Side-chain swaps in an antibody Fv against a cotton lipid-transfer protein

The target was the non-specific lipid-transfer protein of Gossypium hirsutum.

Target sequence: AVTSGQVTNSLAPCINYLRGSGAGAVPPGCCTGIKSLNSAAQTTPVRQAACRCIKSAAAGITGINFGLASGLPGKCGVNIPYKISPSTDCNSVK

Starting Fv, with heavy (HC) and light (LC) chains each numbered sequentially: VH: EVQLVQSGAEVKKPGASVKVSCKASGYNIKKYITHWVRQAPGQGLEWIGGINAESDFTVYRRKFQGRVTMTADTSTSTVYMELSSLRSEDTAVYYCARLDDDSSLGVWGQGTLVTVSS VL: DVQVTQSPSSLSASVGDRVTITCRSSQSISDDDGNNELSWYLHKPGKAPQLLIYEASNRASGVPDRFSGSGSGTDFTLTISSLQPEDFATYYCMQLGFARATFGQGTKVEIK

Computed backbone of the complex, before any changes:
């Protein structure tokens, strides 16, 4: 299972990038964290749990640019099958 | 062995600042948020904030925003918390703790007593 | 911010008693995917806090079987099934949001 502690520790390196303009490089720890979470989320229930933690994080942190958030997995070479936003329906994630 | 070892007790006057160190061993501080928690005499545990050492992402409890600064030195595996404009009510034992992936604080420093008195 | 309220603030009990402490979060902590981000700590003067229960119901390594946790959503319970002299301490629940932690105000357990 993926916990919110795991999501927090993995994605904390991304937050300053996501609050910025996106002009600079993605921090290496951010991509490492995204890849680690992607590897851990191998079943539909686990992907849904991760989705809920990410959505909760997105709601709890002001200034997140969701355009940057949506593009971030791709910049890290990870394909995520849903859009990262406060409105994402985590129950529909496959 | 995973450990957090904090700097020694401090005595400060009101209006001064204090900087407490928290040295980690047995793990990579870039991978886990380090939180700071304090307990004033007769009071409960109070969360102060946390830091990710790789990106310097910080989050502070609103009460401390503007008075607290958390920093890290990854080359020495050390996290710091600096609290400025000290008041007598800042007298407390200050703890660092690691956020584990199970969403708990399982590893704690031994605590640092900060006494603020005139 | 999430608010976390413990009850009672203090209690007195005898060795061998069953003790129950409750913790209520102002926001539901999801249980439909198995993520319960509430933990319980024991704290004695002069010592660092000690993790007892993580993810609402899992005992940390080395924690005696008499400690158990339960609950989901907004309501959580720590139970000490048979109070021992060494259990005289203050107990805290903690809820984790993303990167933010919130402690309950504590429950002091005194032995009669």
């Amino acid at each position: 299972a993926v916990t919110s502690g795991q999501v927090t520790n993995s994605l904390a390196p991304c937050i300053n990038y996501l609050r910025g303009s996106g002009a600079g490089a993605v921090p290496p720890g951010c991509c490492t964290g995204i890849k680690s979470l992607n590897s851990a989320a191998q079943t539909t229930p686990v992907r849904q749990a991760a989705c809920r933690c990410i959505k909760s994080a997105a709601a709890g942190i002001t200034g997140i640019n969701f355009g940057l958030a949506s593009g971030l997995p791709g910049k890290c070479g990870v394909n995520i099958p849903y859009k990262i936003s406060p409105s994402t329906d985590c129950n529909s994630v496959k | 062995e995973v450990q957090l070892v904090q700097s020694g007790a401090e005595v400060k006057k009101p209006g001064a600042s204090v900087k407490v160190s928290c040295k980690a061993s047995g793990y990579n501080i870039k991978k886990y948020i380090t939180h700071w928690v304090r307990q004033a005499p007769g009071q409960g545990l109070e969360w102060i904030g946390g830091i990710n050492a790789e990106s310097d992402f910080t989050v502070y409890r609103r009460k401390f925003q503007g008075r607290v600064t958390m920093t890290a030195d990854t080359s020495t595996s050390t996290v710091y918390m600096e609290l400025s404009s000290l008041r007598s009510e800042d007298t407390a034992v200050y703890y660092c703790a690691r956020l584990d992936d199970d969403s708990s604080l399982g590893v704690w420093g031994q605590g640092t007593l900060v006494t603020v008195s005139s | 911010d999430v608010q976390v309220t413990q009850s009672p603030s203090s209690l007195s009990a005898s060795v061998g008693d069953r003790v129950t402490i409750t913790c209520r979060s102002s926001q539901s902590i999801s249980d439909d995917d198995g993520n319960n981000e509430l933990s319980w700590y024991l704290h004695k003067p002069g010592k660092a806090p000690q993790l007892l229960i993580y993810e609402a119901s899992n005992r940390a390594s080395g924690v005696p079987d008499r400690f158990s946790g339960s609950g989901s959503g907004t309501d959580f319970t720590l139970t000490i099934s048979s109070l021992q002299p060494e259990d005289f301490a203050t107990y805290y629940c903690m809820q984790l949001g993303f990167a933010r932690a919130t402690f309950g105000q504590g429950t002091k357990v005194e032995i009669k």

All structures and binding outcomes described here were predicted by computation, and none was measured.

In the first round, introducing HC Asp101→His was predicted to lower binding sharply. In the parent, the best design so far, this CDR-H3 aspartate hydrogen-bonded through its backbone to target Thr3 and Gln6, lay against Gln6 and bonded through its side chain to target Asn9. The variant could not be placed reliably, perhaps because the ring fitted poorly among these polar groups.

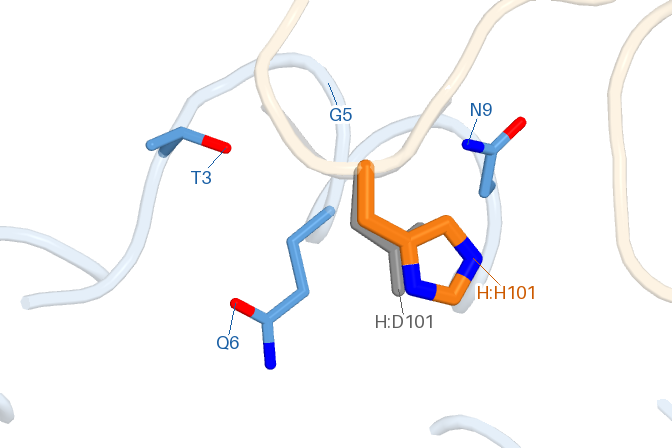
HC Asp101→His, with the old side chain in gray, the new in orange, and target Thr3, Gly5, Gln6 and Asn9 in blue. Only one of the repeated predictions is pictured each time, with dashes for its possible hydrogen bonds; the text follows the consensus of the predictions, so the two can differ.

In round two, the HC Tyr32→Phe/HC Ile33→Phe/LC Phe98→Ala form performed worse than the parent in prediction. LC Phe98 had covered a largely nonpolar patch of target Val7, Thr8, Ile15, Ala57 and Ile61, whereas alanine only grazed the surface. HC Phe32 drew back from target Asn9, although HC Phe33 gained contact with target Thr8. Losing the light-chain ring was a plausible cause, but was not isolated.

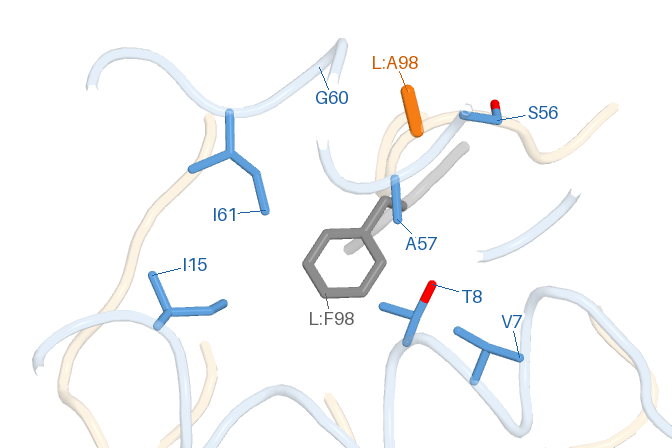
LC Phe98→Ala with target Val7, Thr8, Ile15, Ala57 and Ile61.

After HC Tyr32→Thr, modelled binding deteriorated greatly. The CDR-H1 tyrosine had rested against target Asn9, and with threonine no dependable complex emerged. A short, branched side chain may have lacked the necessary reach.

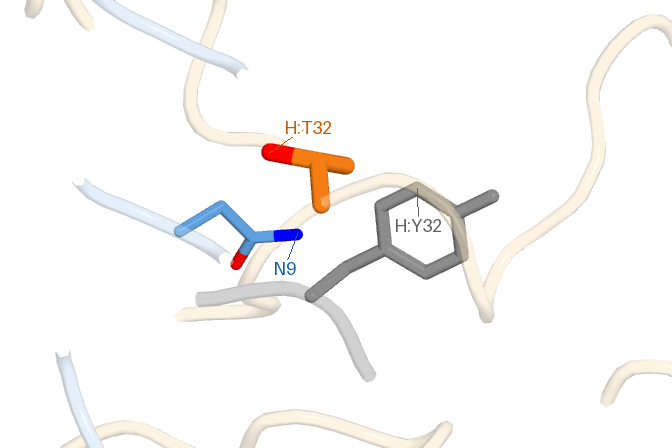
HC Tyr32→Thr beside target Asn9.

The HC Leu99→Thr/LC Phe98→His mutant was expected to bind far less avidly than the parent. Both original residues had pressed on target Thr8, with the leucine also meeting target Asn9. The mutant had no convincing placement, suggesting that this surface preferred nonpolar partners, though neither swap could be blamed alone.

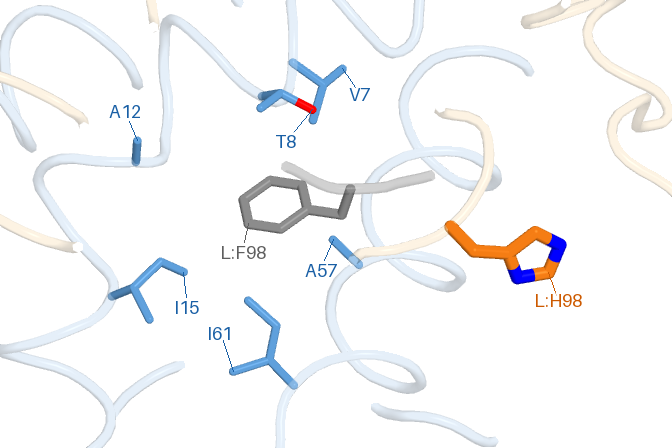
LC Phe98→His laid onto the parent's pose, with target Thr8, Ala12, Ile15 and Ile61.

In round five, the likely effect of HC Ile33→Ser/HC Asn52→Met/LC Phe98→Ala was much weaker predicted binding. HC Ile33 and Asn52 had both met target Ala12, and the asparagine also touched target Pro13. No reliable structure resulted. Shrinking the isoleucine and phenylalanine together may have removed too much packing from the target helix.

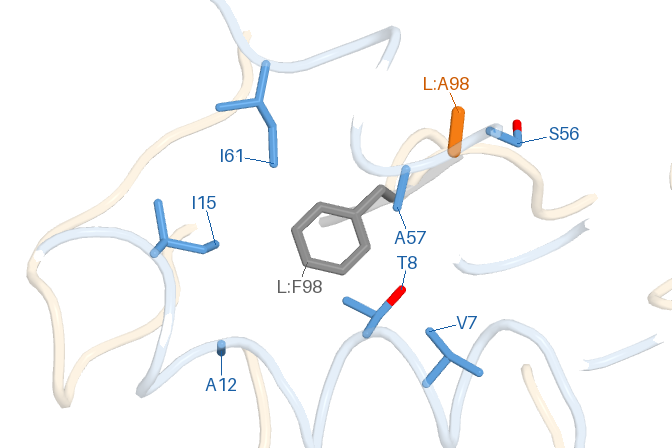
LC Phe98→Ala with target Thr8, Ala12, Ile15, Ser56 and Ala57.

The HC Asp100→Leu/HC Ser103→Leu variant looked like a far worse binder than the parent in the model. The aspartate had only skimmed target Gly5 and Asn9, but the serine had hydrogen-bonded to the Gly5 backbone. A leucine side chain could not supply that bond, although the variant's uncertain placement left the cause open.

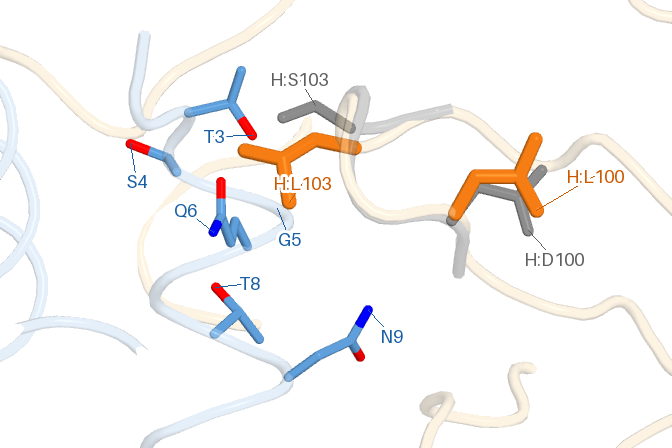
HC Asp100→Leu/HC Ser103→Leu laid onto the parent's pose, with target Ser4, Gly5, Gln6 and Asn9.

Introducing HC Ile33→Ser/HC Asp101→Leu in round seven was predicted to lower binding steeply. Both positions had hydrogen-bonded to target Asn9, the former through its backbone. The variant found no trustworthy orientation, conceivably because it gave up both packing on target Ala12 and a polar side chain beside Asn9.

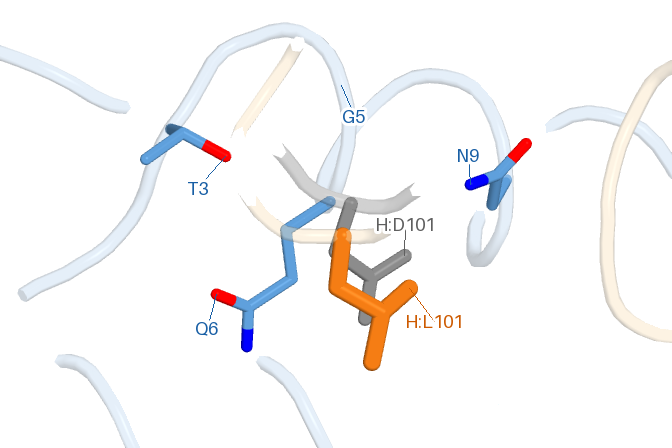
HC Asp101→Leu with target Thr3, Gly5, Gln6 and Asn9.

The HC Lys31→Ser/HC Tyr32→Gln form was computed to perform about on a par with the parent. Serine brushed target Asn9 as lightly as lysine had, and glutamine preserved the tyrosine's packing there. An aromatic ring thus seemed dispensable if the side chain still lay against Asn9. The starting design remained the parent.

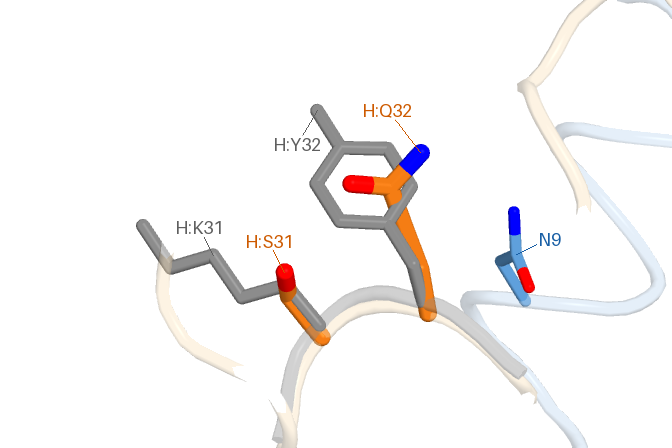
HC Lys31→Ser/HC Tyr32→Gln beside target Asn9.

In round nine, after HC Asp101→Ser/HC Ser103→Arg/LC Leu96→Ile, predicted binding deteriorated severely. The Fv adopted a different pose, in which HC Ser101 and LC Ile96 made no consistent contact and HC Arg103 merely grazed target Gly60. The hydrogen bonds from HC positions 101 and 103 were gone, suggesting that they had helped to orient the binder.

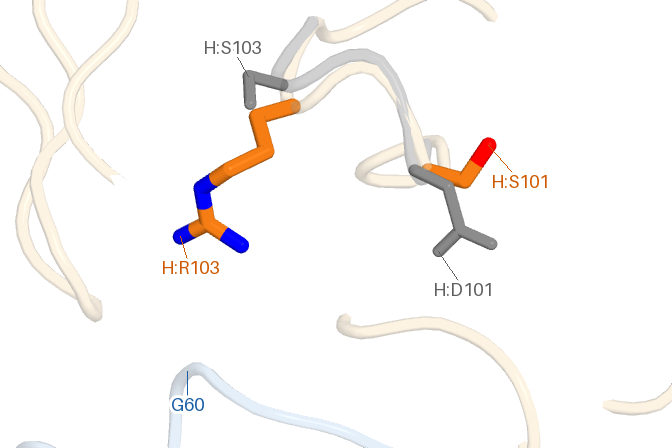
HC Asp101→Ser/HC Ser103→Arg with target Gly60, the parent laid onto the variant's pose.

The HC Ile33→Leu mutant was expected to bind more avidly than the parent. Leucine kept the backbone hydrogen bond to target Asn9 and leaned on target Thr8 instead of Ala12, while LC Phe98 gained contact with target Leu11. Moving the branch point outward may have seated the same nonpolar bulk more comfortably against the helix. This design became the parent.

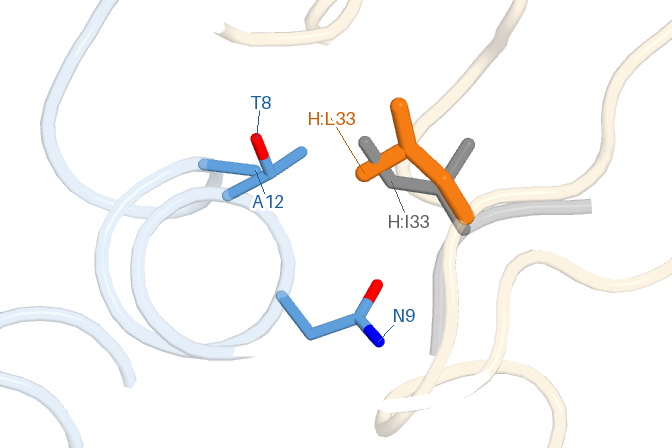
HC Ile33→Leu with target Thr8, Asn9 and Ala12.

In round eleven, the computed effect of HC Phe57→Tyr/LC Gly97→Ser was stronger binding. Tyrosine lay on target Ala12 and Ile15 as phenylalanine had, and serine made no lasting contact where glycine had skimmed target Ser4 and Thr8. Nearby, HC Leu33 reached target Ala12, while LC Phe98 took over a backbone hydrogen bond to Thr8 from LC Ala99 and lost contact with target Val7 and Leu11. These mixed changes did not clearly explain the gain. Both swaps were carried forward.

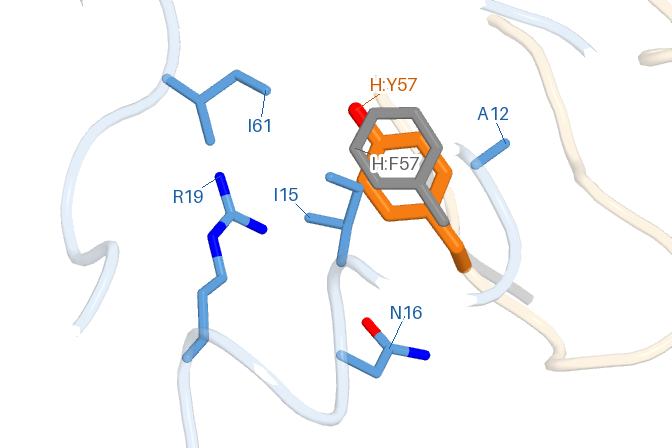
HC Phe57→Tyr with target Ala12, Ile15, Asn16, Arg19 and Ile61.

The LC Phe98→Leu variant looked, in prediction, like a far worse binder than the parent. Leucine settled against target Ser56, Ala57 and Gly60, giving up target Thr8, Ile15 and Ile61 along with the backbone hydrogen bond. HC Leu33 also lost target Ala12. This lone swap implied that hydrophobicity was insufficient and that the broad ring was needed to span the patch.

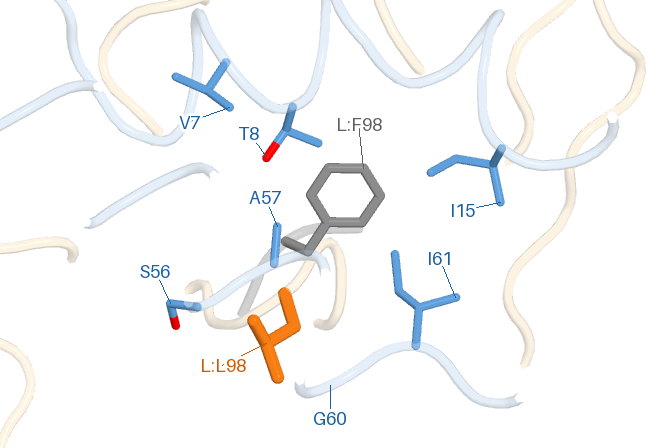
LC Phe98→Leu with target Thr8, Ile15, Ser56, Ala57, Gly60 and Ile61.

Introducing HC Lys31→Tyr/HC Ser103→Lys/LC Asn35→Tyr was predicted to lower binding drastically. HC Lys31 and LC Asn35 had made only glancing contacts, whereas HC Ser103 had bonded to target Gly5. No credible complex was obtained. Losing that hydroxyl or crowding the target's N-terminal region could each have contributed.

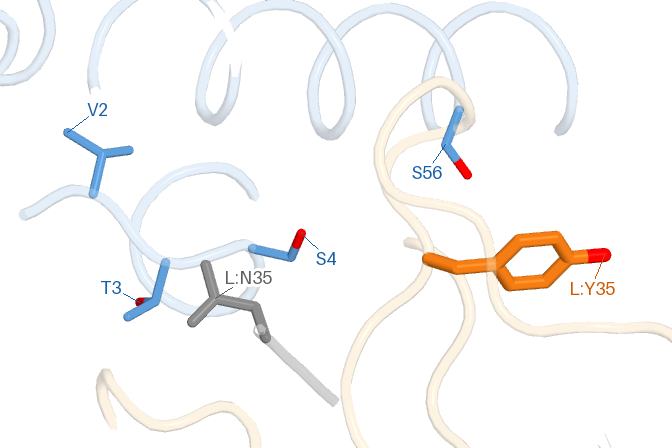
LC Asn35→Tyr laid onto the parent's pose, with target Val2, Thr3, Ser4 and Ser56.

In round fourteen, the HC Asn52→Gln/HC Asp101→Asn/LC Asn35→Asp form performed better than the parent in the model. HC Gln52 stayed on target Ala12 and Pro13. HC Asn101 kept the aspartate's contacts and added a backbone hydrogen bond to target Gly5, suggesting that shape and polarity mattered more there than charge. LC Asp35 turned a glancing contact into packing on target Ser4 and hydrogen bonds to its backbone and side chain. Bonds from HC Ser55 to target Asn16 and from LC Glu37 to Ser4 were lost. No single swap could be credited, and all three entered the new parent.

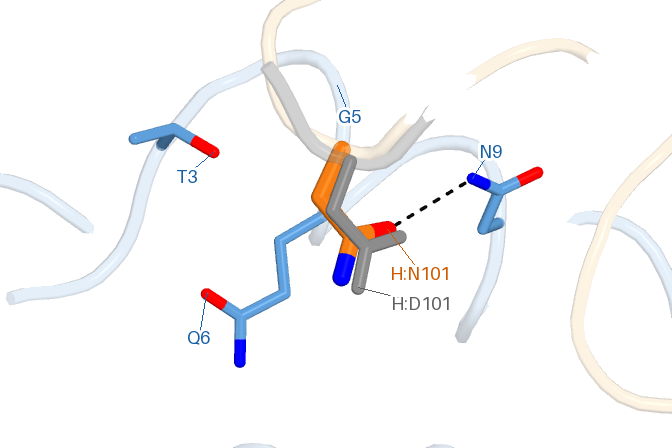
HC Asp101→Asn with target Thr3, Gly5, Gln6 and Asn9.

After HC Glu54→Met/LC Glu37→Trp, modelled binding deteriorated greatly. Methionine kept contact with target Pro28 and added Gly29. Tryptophan retained the glutamate's packing on target Ser4, hydrogen-bonded to it and reached target Ser56, but LC Asp35 lost its whole hold on Ser4. The bulky indole may have displaced a more useful neighbour, and the parent was kept.

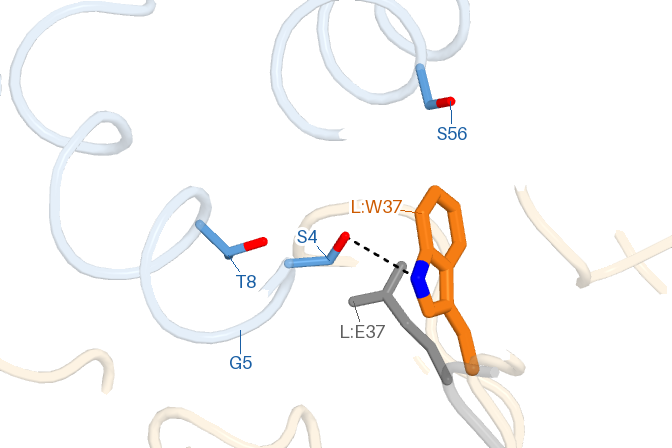
LC Glu37→Trp with target Ser4, Gly5, Thr8 and Ser56.

The best design was that of round fourteen, carrying HC Ile33→Leu/HC Asn52→Gln/HC Phe57→Tyr/HC Asp101→Asn/LC Asn35→Asp/LC Gly97→Ser. It had a confidently modelled interface and was predicted to bind far better than the start.

Final sequence: VH: EVQLVQSGAEVKKPGASVKVSCKASGYNIKKYLTHWVRQAPGQGLEWIGGIQAESDYTVYRRKFQGRVTMTADTSTSTVYMELSSLRSEDTAVYYCARLDNDSSLGVWGQGTLVTVSS VL: DVQVTQSPSSLSASVGDRVTITCRSSQSISDDDGDNELSWYLHKPGKAPQLLIYEASNRASGVPDRFSGSGSGTDFTLTISSLQPEDFATYYCMQLSFARATFGQGTKVEIK

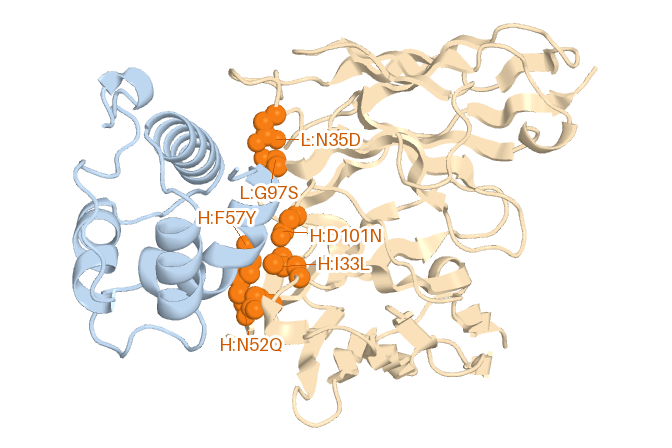
The whole final complex, with the target in pale blue, the binder in pale orange and side chains differing from the start as orange spheres.

The predictions favored a binder that hydrogen-bonded along target Thr3 to Asn9 and covered the nonpolar surface beside it. The polar contacts were best served by compact side chains: HC Asn101, HC Ser103 and LC Asp35. Packing relied on the ring of LC Phe98 across target Thr8, Ala12, Ile15, Ala57 and Ile61, supported by leucines at HC 33 and 99, an aromatic at HC 57, an amide at HC 52, and tyrosine or glutamine at HC 32. Single swaps argued against histidine at HC 101, threonine at HC 32 and leucine at LC 98. Combined swaps argued, less directly, against other replacements of LC Phe98 and against large side chains at HC 103, LC 35 and LC 37.